User: What surface does this minibinder cover on Psf1, a subunit of the GINS complex from Ostreococcus tauri?

Target: MPTNASTSLSFGKKAAELVREIVESDPETLPPYNADAMRTIVEQCGDHRAEIVTLAPDASEDATRVGLLAHHQAILRNKRAMLVYLNERVGRVKEMRWSVGMGLPESASANMSHGERTFFTKYAETLNEYMRAVDLDLTLDLEPPQNHKIQVRCLEDHGEIFTRDGTVDLKKNTVHLLWREEAQPLIREGVLEQMDDE

Starting binder: MRRRIEEYYLNDLDYALFFIDFYKLAKKEGLTKEQFLKQMESFVDDDEKEALEALLDALDDGDGDDDEIRAAAERLVEVFNR

A model of the two together, with the target as the first chain:
Amino acid sequence: MPTNASTSLSFGKKAAELVREIVESDPETLPPYNADAMRTIVEQCGDHRAEIVTLAPDASEDATRVGLLAHHQAILRNKRAMLVYLNERVGRVKEMRWSVGMGLPESASANMSHGERTFFTKYAETLNEYMRAVDLDLTLDLEPPQNHKIQVRCLEDHGEIFTRDGTVDLKKNTVHLLWREEAQPLIREGVLEQMDDE
Amino acid sequence: MRRRIEEYYLNDLDYALFFIDFYKLAKKEGLTKEQFLKQMESFVDDDEKEALEALLDALDDGDGDDDEIRAAAERLVEVFNR
């Protein structure tokens, strides 16, 4: 029975073509999942493993060990390429959730593998739970930013200023606790300096 | 926007670099260029083998001309991608 396994194996040529397909595509779209290419690459990995098994008894020969390493590296190259392909597609699937929400168009769904459609659903559910939790936290944190007092040191005698808490006399080298909005103009003018973590 | 991960993992030059590393190992193990090419036959077609041999010749040049090696590697990648 004739076989073309040695010429059909190559060194990750189909895998490189698969990655190029997604890299060169419009990043705002999701091209059809290339199931045929993925199947072929998985079969090539199996063929490399079969060659490793066939050659292993002769591993004491230096030339055979080089061939074994090449088959091993071809498998690793193929696996990495398939992971790059899937990872890029998952990223685009995630971006679809953000751009179209829960209403995935049929054309986009048709381009997804079953696993990718399942991922979209689970991702969307997880994201909805997160956004509800963040809404609760943001409701607690969405009060107008709390103006807070900062510690400042006077760099020069500036005289009295009027603050919401009353009159403050700014004398050189004195330290005051002032509302940030009221202190900021004077910090910009060089009258005050803010004291960090101090 | 460029995809740094794709650049690092599937750069076309990685193809040539794998064969360079294989050849360096083969030389450490005492293989001749001809013995190495025999082992690589299952991984390359006839045009790729010719380009690969040119790369190995550039590597065997004792002066280590980086421009010659780079040109041979780029030729191999060009054949690979046709």

Advisor: It covers a mostly helical face, where target Phe11, Val19, Val66 and Ala70 offer nonpolar patches among charged residues such as Arg20, Asp62 and Arg77. All structures and outcomes here are computed, with no experimental measurement behind them.

User: Does F22I reduce the starting binder's affinity for the target?

Advisor: Yes, predicted affinity falls sharply. Phe22, in the binder's first helix, rests against target Phe11, Ala70 and Gln73. Isoleucine keeps Ala70 but otherwise shifts to Val66 and Leu69, probably lacking the ring's reach.

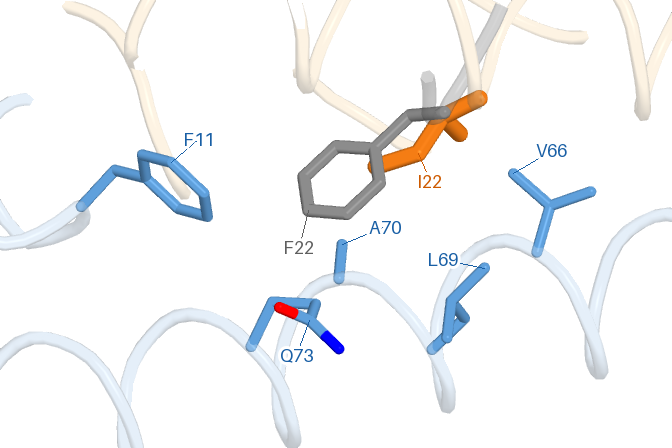
F22I is shown near target Phe11, Ala70 and Gln73, with the old side chain gray, the new one orange and target residues blue. Here and below, any dashes link polar atoms that lie close in one sampled model; the text counts only contacts that most of the models share.

User: How would Y15D/F22I change engagement?

Advisor: It greatly weakens predicted engagement. Binder position 15 trades packing on target Phe11 for a salt bridge to Arg77, while Ile22 touches only Val66 and Leu69. The new charge pair does not rescue the isoleucine design.

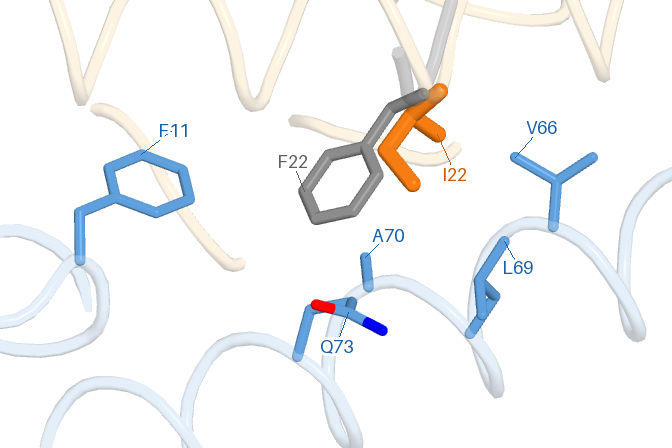
F22I is shown with target Phe11, Val66 and Leu69.

User: Does R3E/F22N/D65T compromise binding relative to the starting design?

Advisor: No, predicted binding is about the same, so the lead stays. Binder loop positions 3 and 65 make no lasting contact before or after. Asn22 gives up the ring's packing but hydrogen-bonds to target Gln73, which may compensate in a way isoleucine cannot.

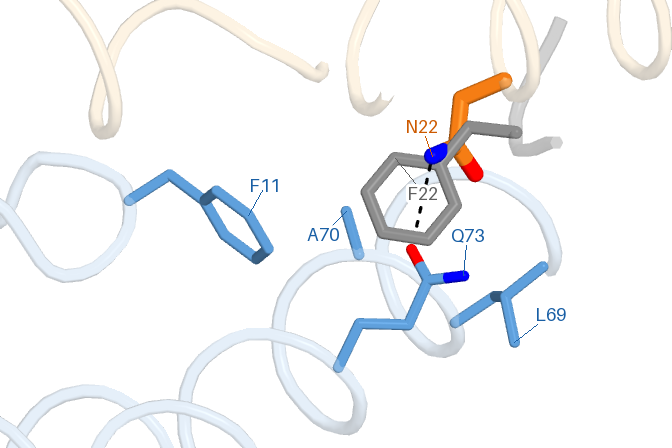
F22N is shown with target Phe11 and Gln73.

User: Does L10S/D12E/F19Y reduce affinity?

Advisor: Yes, by a wide margin in the prediction. In the binder's opening loop, Ser10 loses leucine's hold on target Val19 and Ala81, and Glu12 loses aspartate's salt bridge to Arg20. Binder Tyr19 only grazes target Phe11. Any of these losses could contribute.

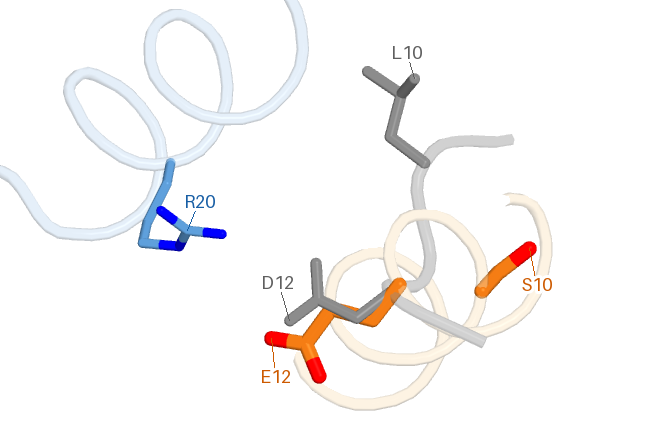
L10S/D12E is shown near target Arg20, with the old binder laid onto the new pose.

User: How would F43L/N81A change engagement?

Advisor: It weakens modelled engagement. Phe43, in the binder's second helix, contacts target Ser10, Phe11, His48, Ala70 and His71. The smaller leucine keeps the backbone hydrogen bond to Phe11 but packs only against Ala70 and His71. Binder Ala81 also loses asparagine's hydrogen bond to target Arg20, so the cause is unresolved.

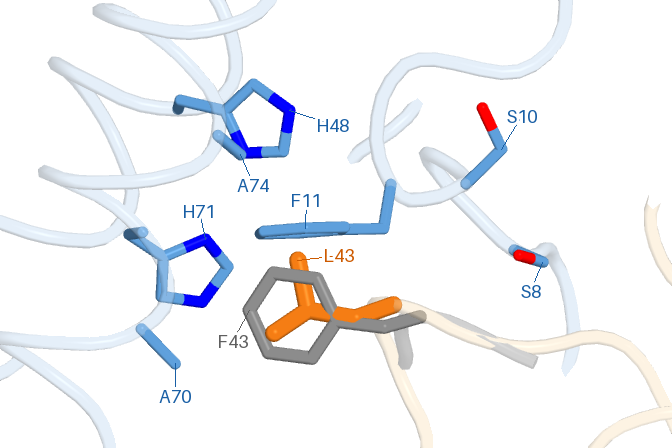
F43L is shown among target Phe11, His48, Ala70 and His71.

User: Does Y9G/L10F/F43L compromise binding?

Advisor: No, it is predicted to roughly match the starting design, which remains the lead. Binder Leu43 again covers less surface, and Gly9 mostly gives up tyrosine's contact with target Arg80. Binder Phe10, however, adds target Arg77 and Arg80 to Val19 and Ala81, perhaps offsetting those losses.

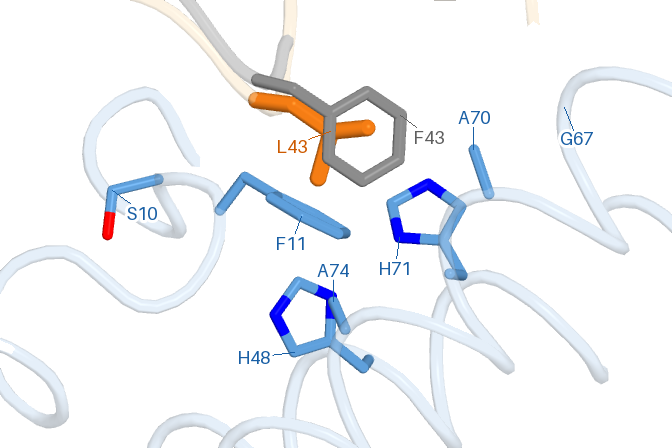
F43L is shown with target Phe11, Ala70 and His71.

User: Does L10F/E29K reduce affinity?

Advisor: No, it raises predicted affinity, and this variant becomes the current lead. Binder Phe10 again reaches target Arg77 and Arg80, whose long side chains can lie against a ring. In the first helix, Lys29 removes a negative charge beside target Asp62, though it sacrifices glutamate's salt bridge to Arg65. Either substitution could be responsible.

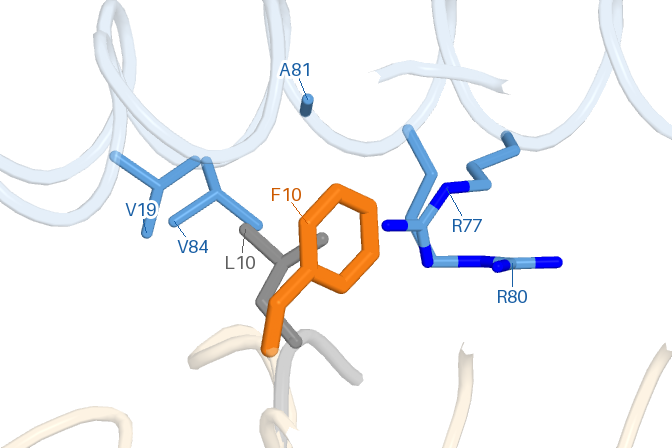
L10F is shown among target Val19, Arg77, Arg80 and Ala81.

User: How would Y15D alone change the current lead's engagement?

Advisor: It weakens it severely in the model. The binder again exchanges packing on target Phe11 for a salt bridge to Arg77, and its Asp12 loses target Arg20. With the substitution isolated, the likely lesson is that this charge pair cannot replace aromatic contact.

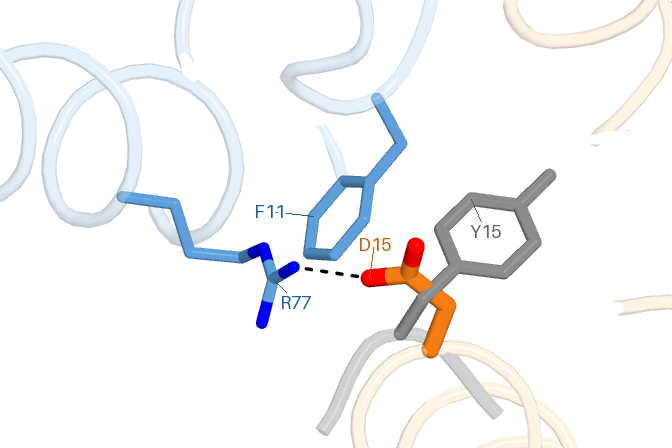
Y15D is shown with target Phe11 and Arg77.

User: Does L25I compromise binding?

Advisor: No, it is a predicted improvement and is carried forward. Both side chains, in the binder's first helix, merely brush target Leu69, so local contacts don't explain the gain. Elsewhere, binder Lys29 forms a salt bridge with target Asp62 while the one to Arg20 disappears.

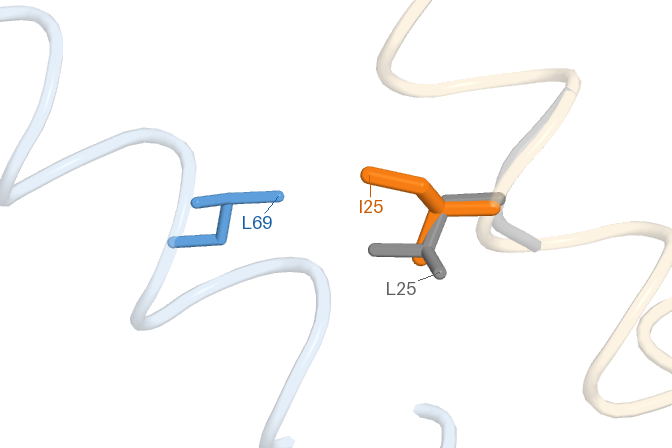
L25I is shown beside target Leu69.

User: Does I5F/F18Q reduce affinity?

Advisor: No, expected affinity stays about level, and neither substitution is kept. Binder Phe5 touches target Val23 as isoleucine does. Binder Gln18 lets go of target Gln73 but stays against Phe11, suggesting that a ring is not essential at position 18.

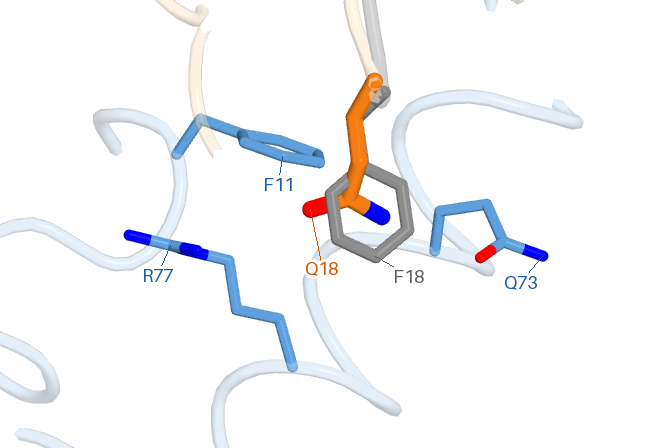
F18Q is shown with target Phe11 and Gln73.

User: How would L31V change engagement?

Advisor: It weakens predicted engagement considerably. This residue, in the loop after the binder's first helix, touches target Asp62 and Ala63 either way. However, binder Ala26 loses target Val66, and the Lys29 salt bridge breaks. The shorter, branched valine may change how this end of the binder sits.

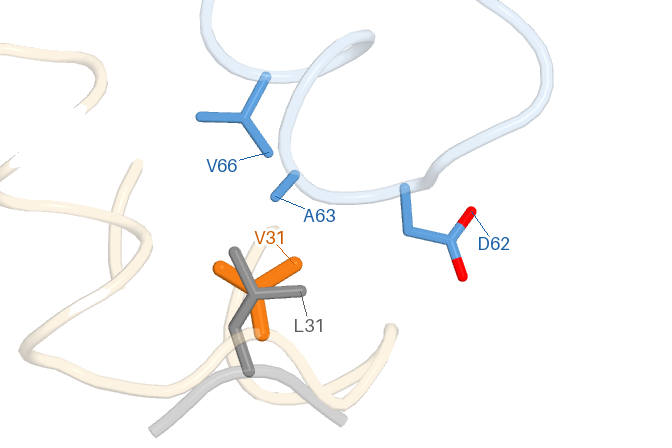
L31V is shown with target Asp62, Ala63 and Val66.

User: Does Y9G/F22N/F80W compromise binding?

Advisor: No, the prediction improves, and all three enter the current lead. Each trades some packing for a hydrogen bond: binder Gly9 through its backbone to target Arg80, Asn22 to target Gln73, and Trp80, in the last helix, to target Ser10. Tryptophan offers a ring NH that phenylalanine lacks, and it stays against target Lys13. Their separate contributions are unknown.

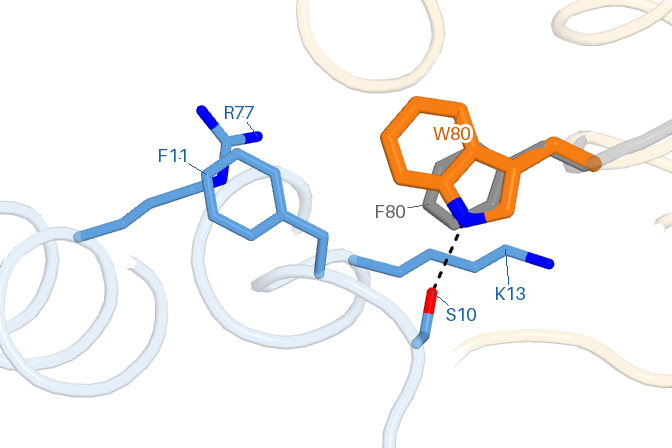
F80W is shown near target Ser10 and Lys13, with the old binder laid onto the new pose.

User: Does R2A/F18Y/R82A reduce affinity?

Advisor: Yes, the computed drop is large. Binder Arg2 hydrogen-bonds to the backbone of target Glu24 and lies along Ser25 and Asp26, all of which alanine loses. Binder Tyr18 keeps target Phe11 but moves from Ala70 and Gln73 to Arg77. Position 82 has only a faint contact to lose, so the other two seem likelier causes.

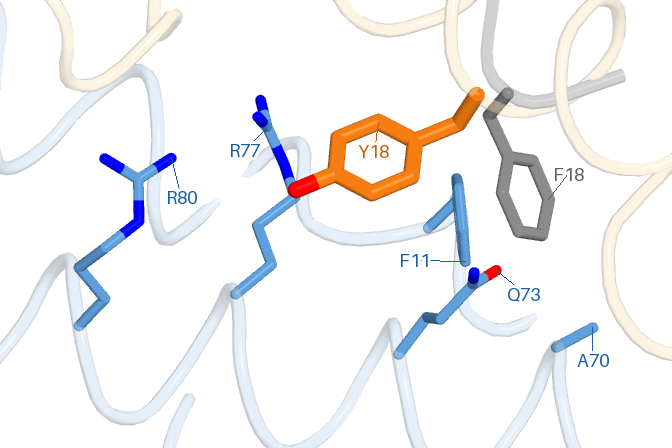
F18Y is shown among target Phe11, Ala70, Gln73 and Arg77.

User: How would R2Y/D14W/K29N change engagement?

Advisor: It weakens expected engagement. Binder Trp14 spreads over target Gly12, Ala16 and Arg77 but forfeits aspartate's salt bridge to Arg77. Binder Tyr2 leaves the acidic patch around target Glu24, and Asn29 loses the salt bridge to Asp62. The added packing apparently cannot make up for removing these complementary charges.

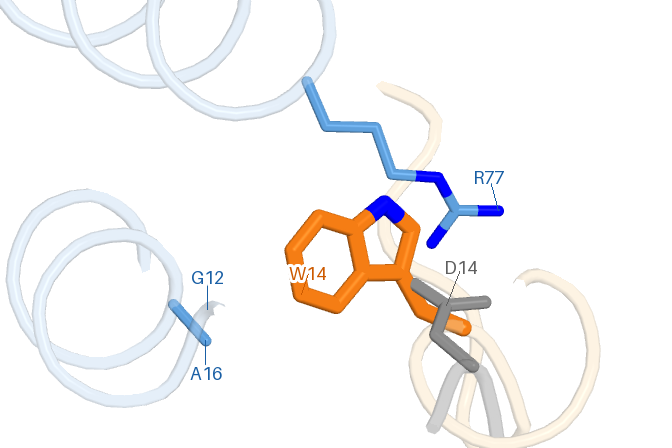
D14W is shown with target Gly12, Ala16 and Arg77.

User: Does I5Y/N22L/W80L compromise binding?

Advisor: Yes, heavily, according to the prediction. Binder Tyr5 adds target Val23 to its contacts, and Leu22 settles against target Leu69 and Ala70. But the leucines cannot reproduce the side-chain hydrogen bonds to target Gln73 and Ser10, and binder Asp14 loses target Arg77. These polar losses plausibly outweigh the new contacts.

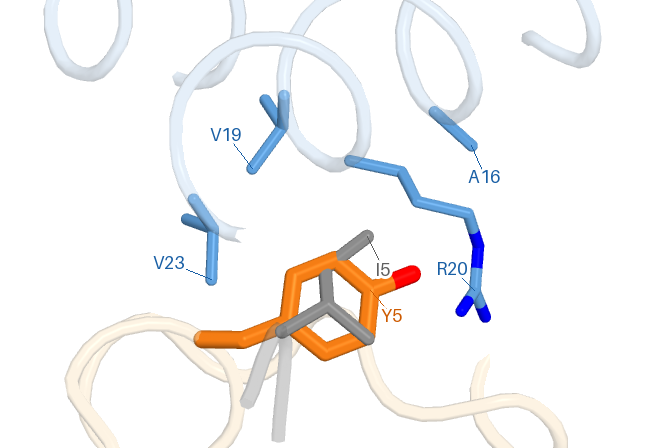
I5Y is shown with target Val19, Arg20 and Val23.

User: Does Y8F/F10M/F43L reduce affinity?

Advisor: Yes, predicted affinity drops steeply. Without tyrosine's hydroxyl, binder Phe8 loses the hydrogen bond to target Glu88. Binder Met10 no longer covers target Arg80, and Leu43 keeps packing on His71 but leaves His48 and Ala70. All three give something up, so none can be singled out.

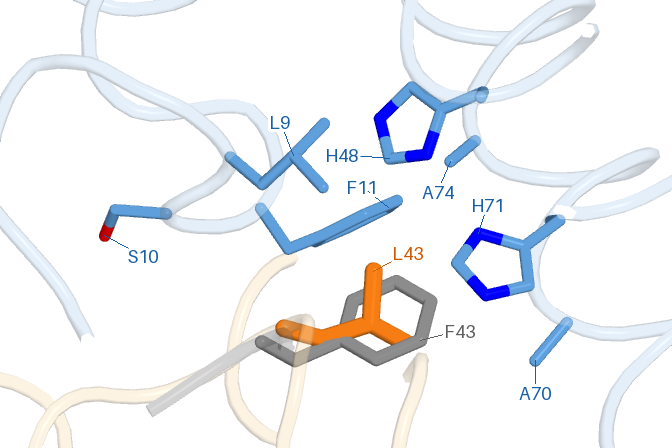
F43L is shown with target Phe11, His48, Ala70 and His71.

User: Which design comes out best overall?

Advisor: It is the one carrying Y9G/L10F/F22N/L25I/E29K/F80W, which is predicted to bind far better than the start, with a confidently modelled interface.

Final binder: MRRRIEEYGFNDLDYALFFIDNYKIAKKKGLTKEQFLKQMESFVDDDEKEALEALLDALDDGDGDDDEIRAAAERLVEVWNR

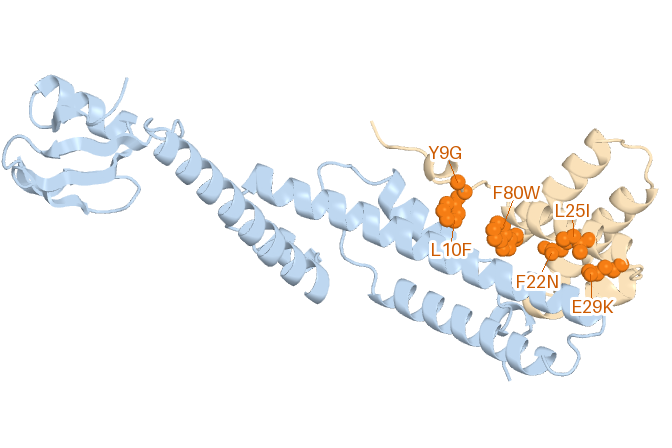
The final complex is shown with the target pale blue, the binder pale orange and side chains that differ from the start as orange spheres.

User: What does this target want from a binder?

Advisor: The predictions favor aromatic packing supported by well-placed polar groups. The clearest evidence comes from single substitutions: keep binder Tyr15 against target Phe11, Leu31 beside target Asp62 and Ala63, and isoleucine at binder position 25. Avoid aspartate at 15, valine at 31 and isoleucine at 22, where phenylalanine or an asparagine reaching target Gln73 fares better.

Combined substitutions give more tentative support to binder Phe10 between target Val19 and Arg80, and to Phe43 against target His48, Ala70 and His71. Likewise, the predictions favor hydrogen bonds from binder Tyr8, Gly9 and Trp80 to target Glu88, Arg80 and Ser10, respectively. They also favor matching charges: binder Arg2 near target Glu24, Asp14 by target Arg77, and Lys29 by target Asp62. Avoid trading these polar partners for nonpolar contact alone.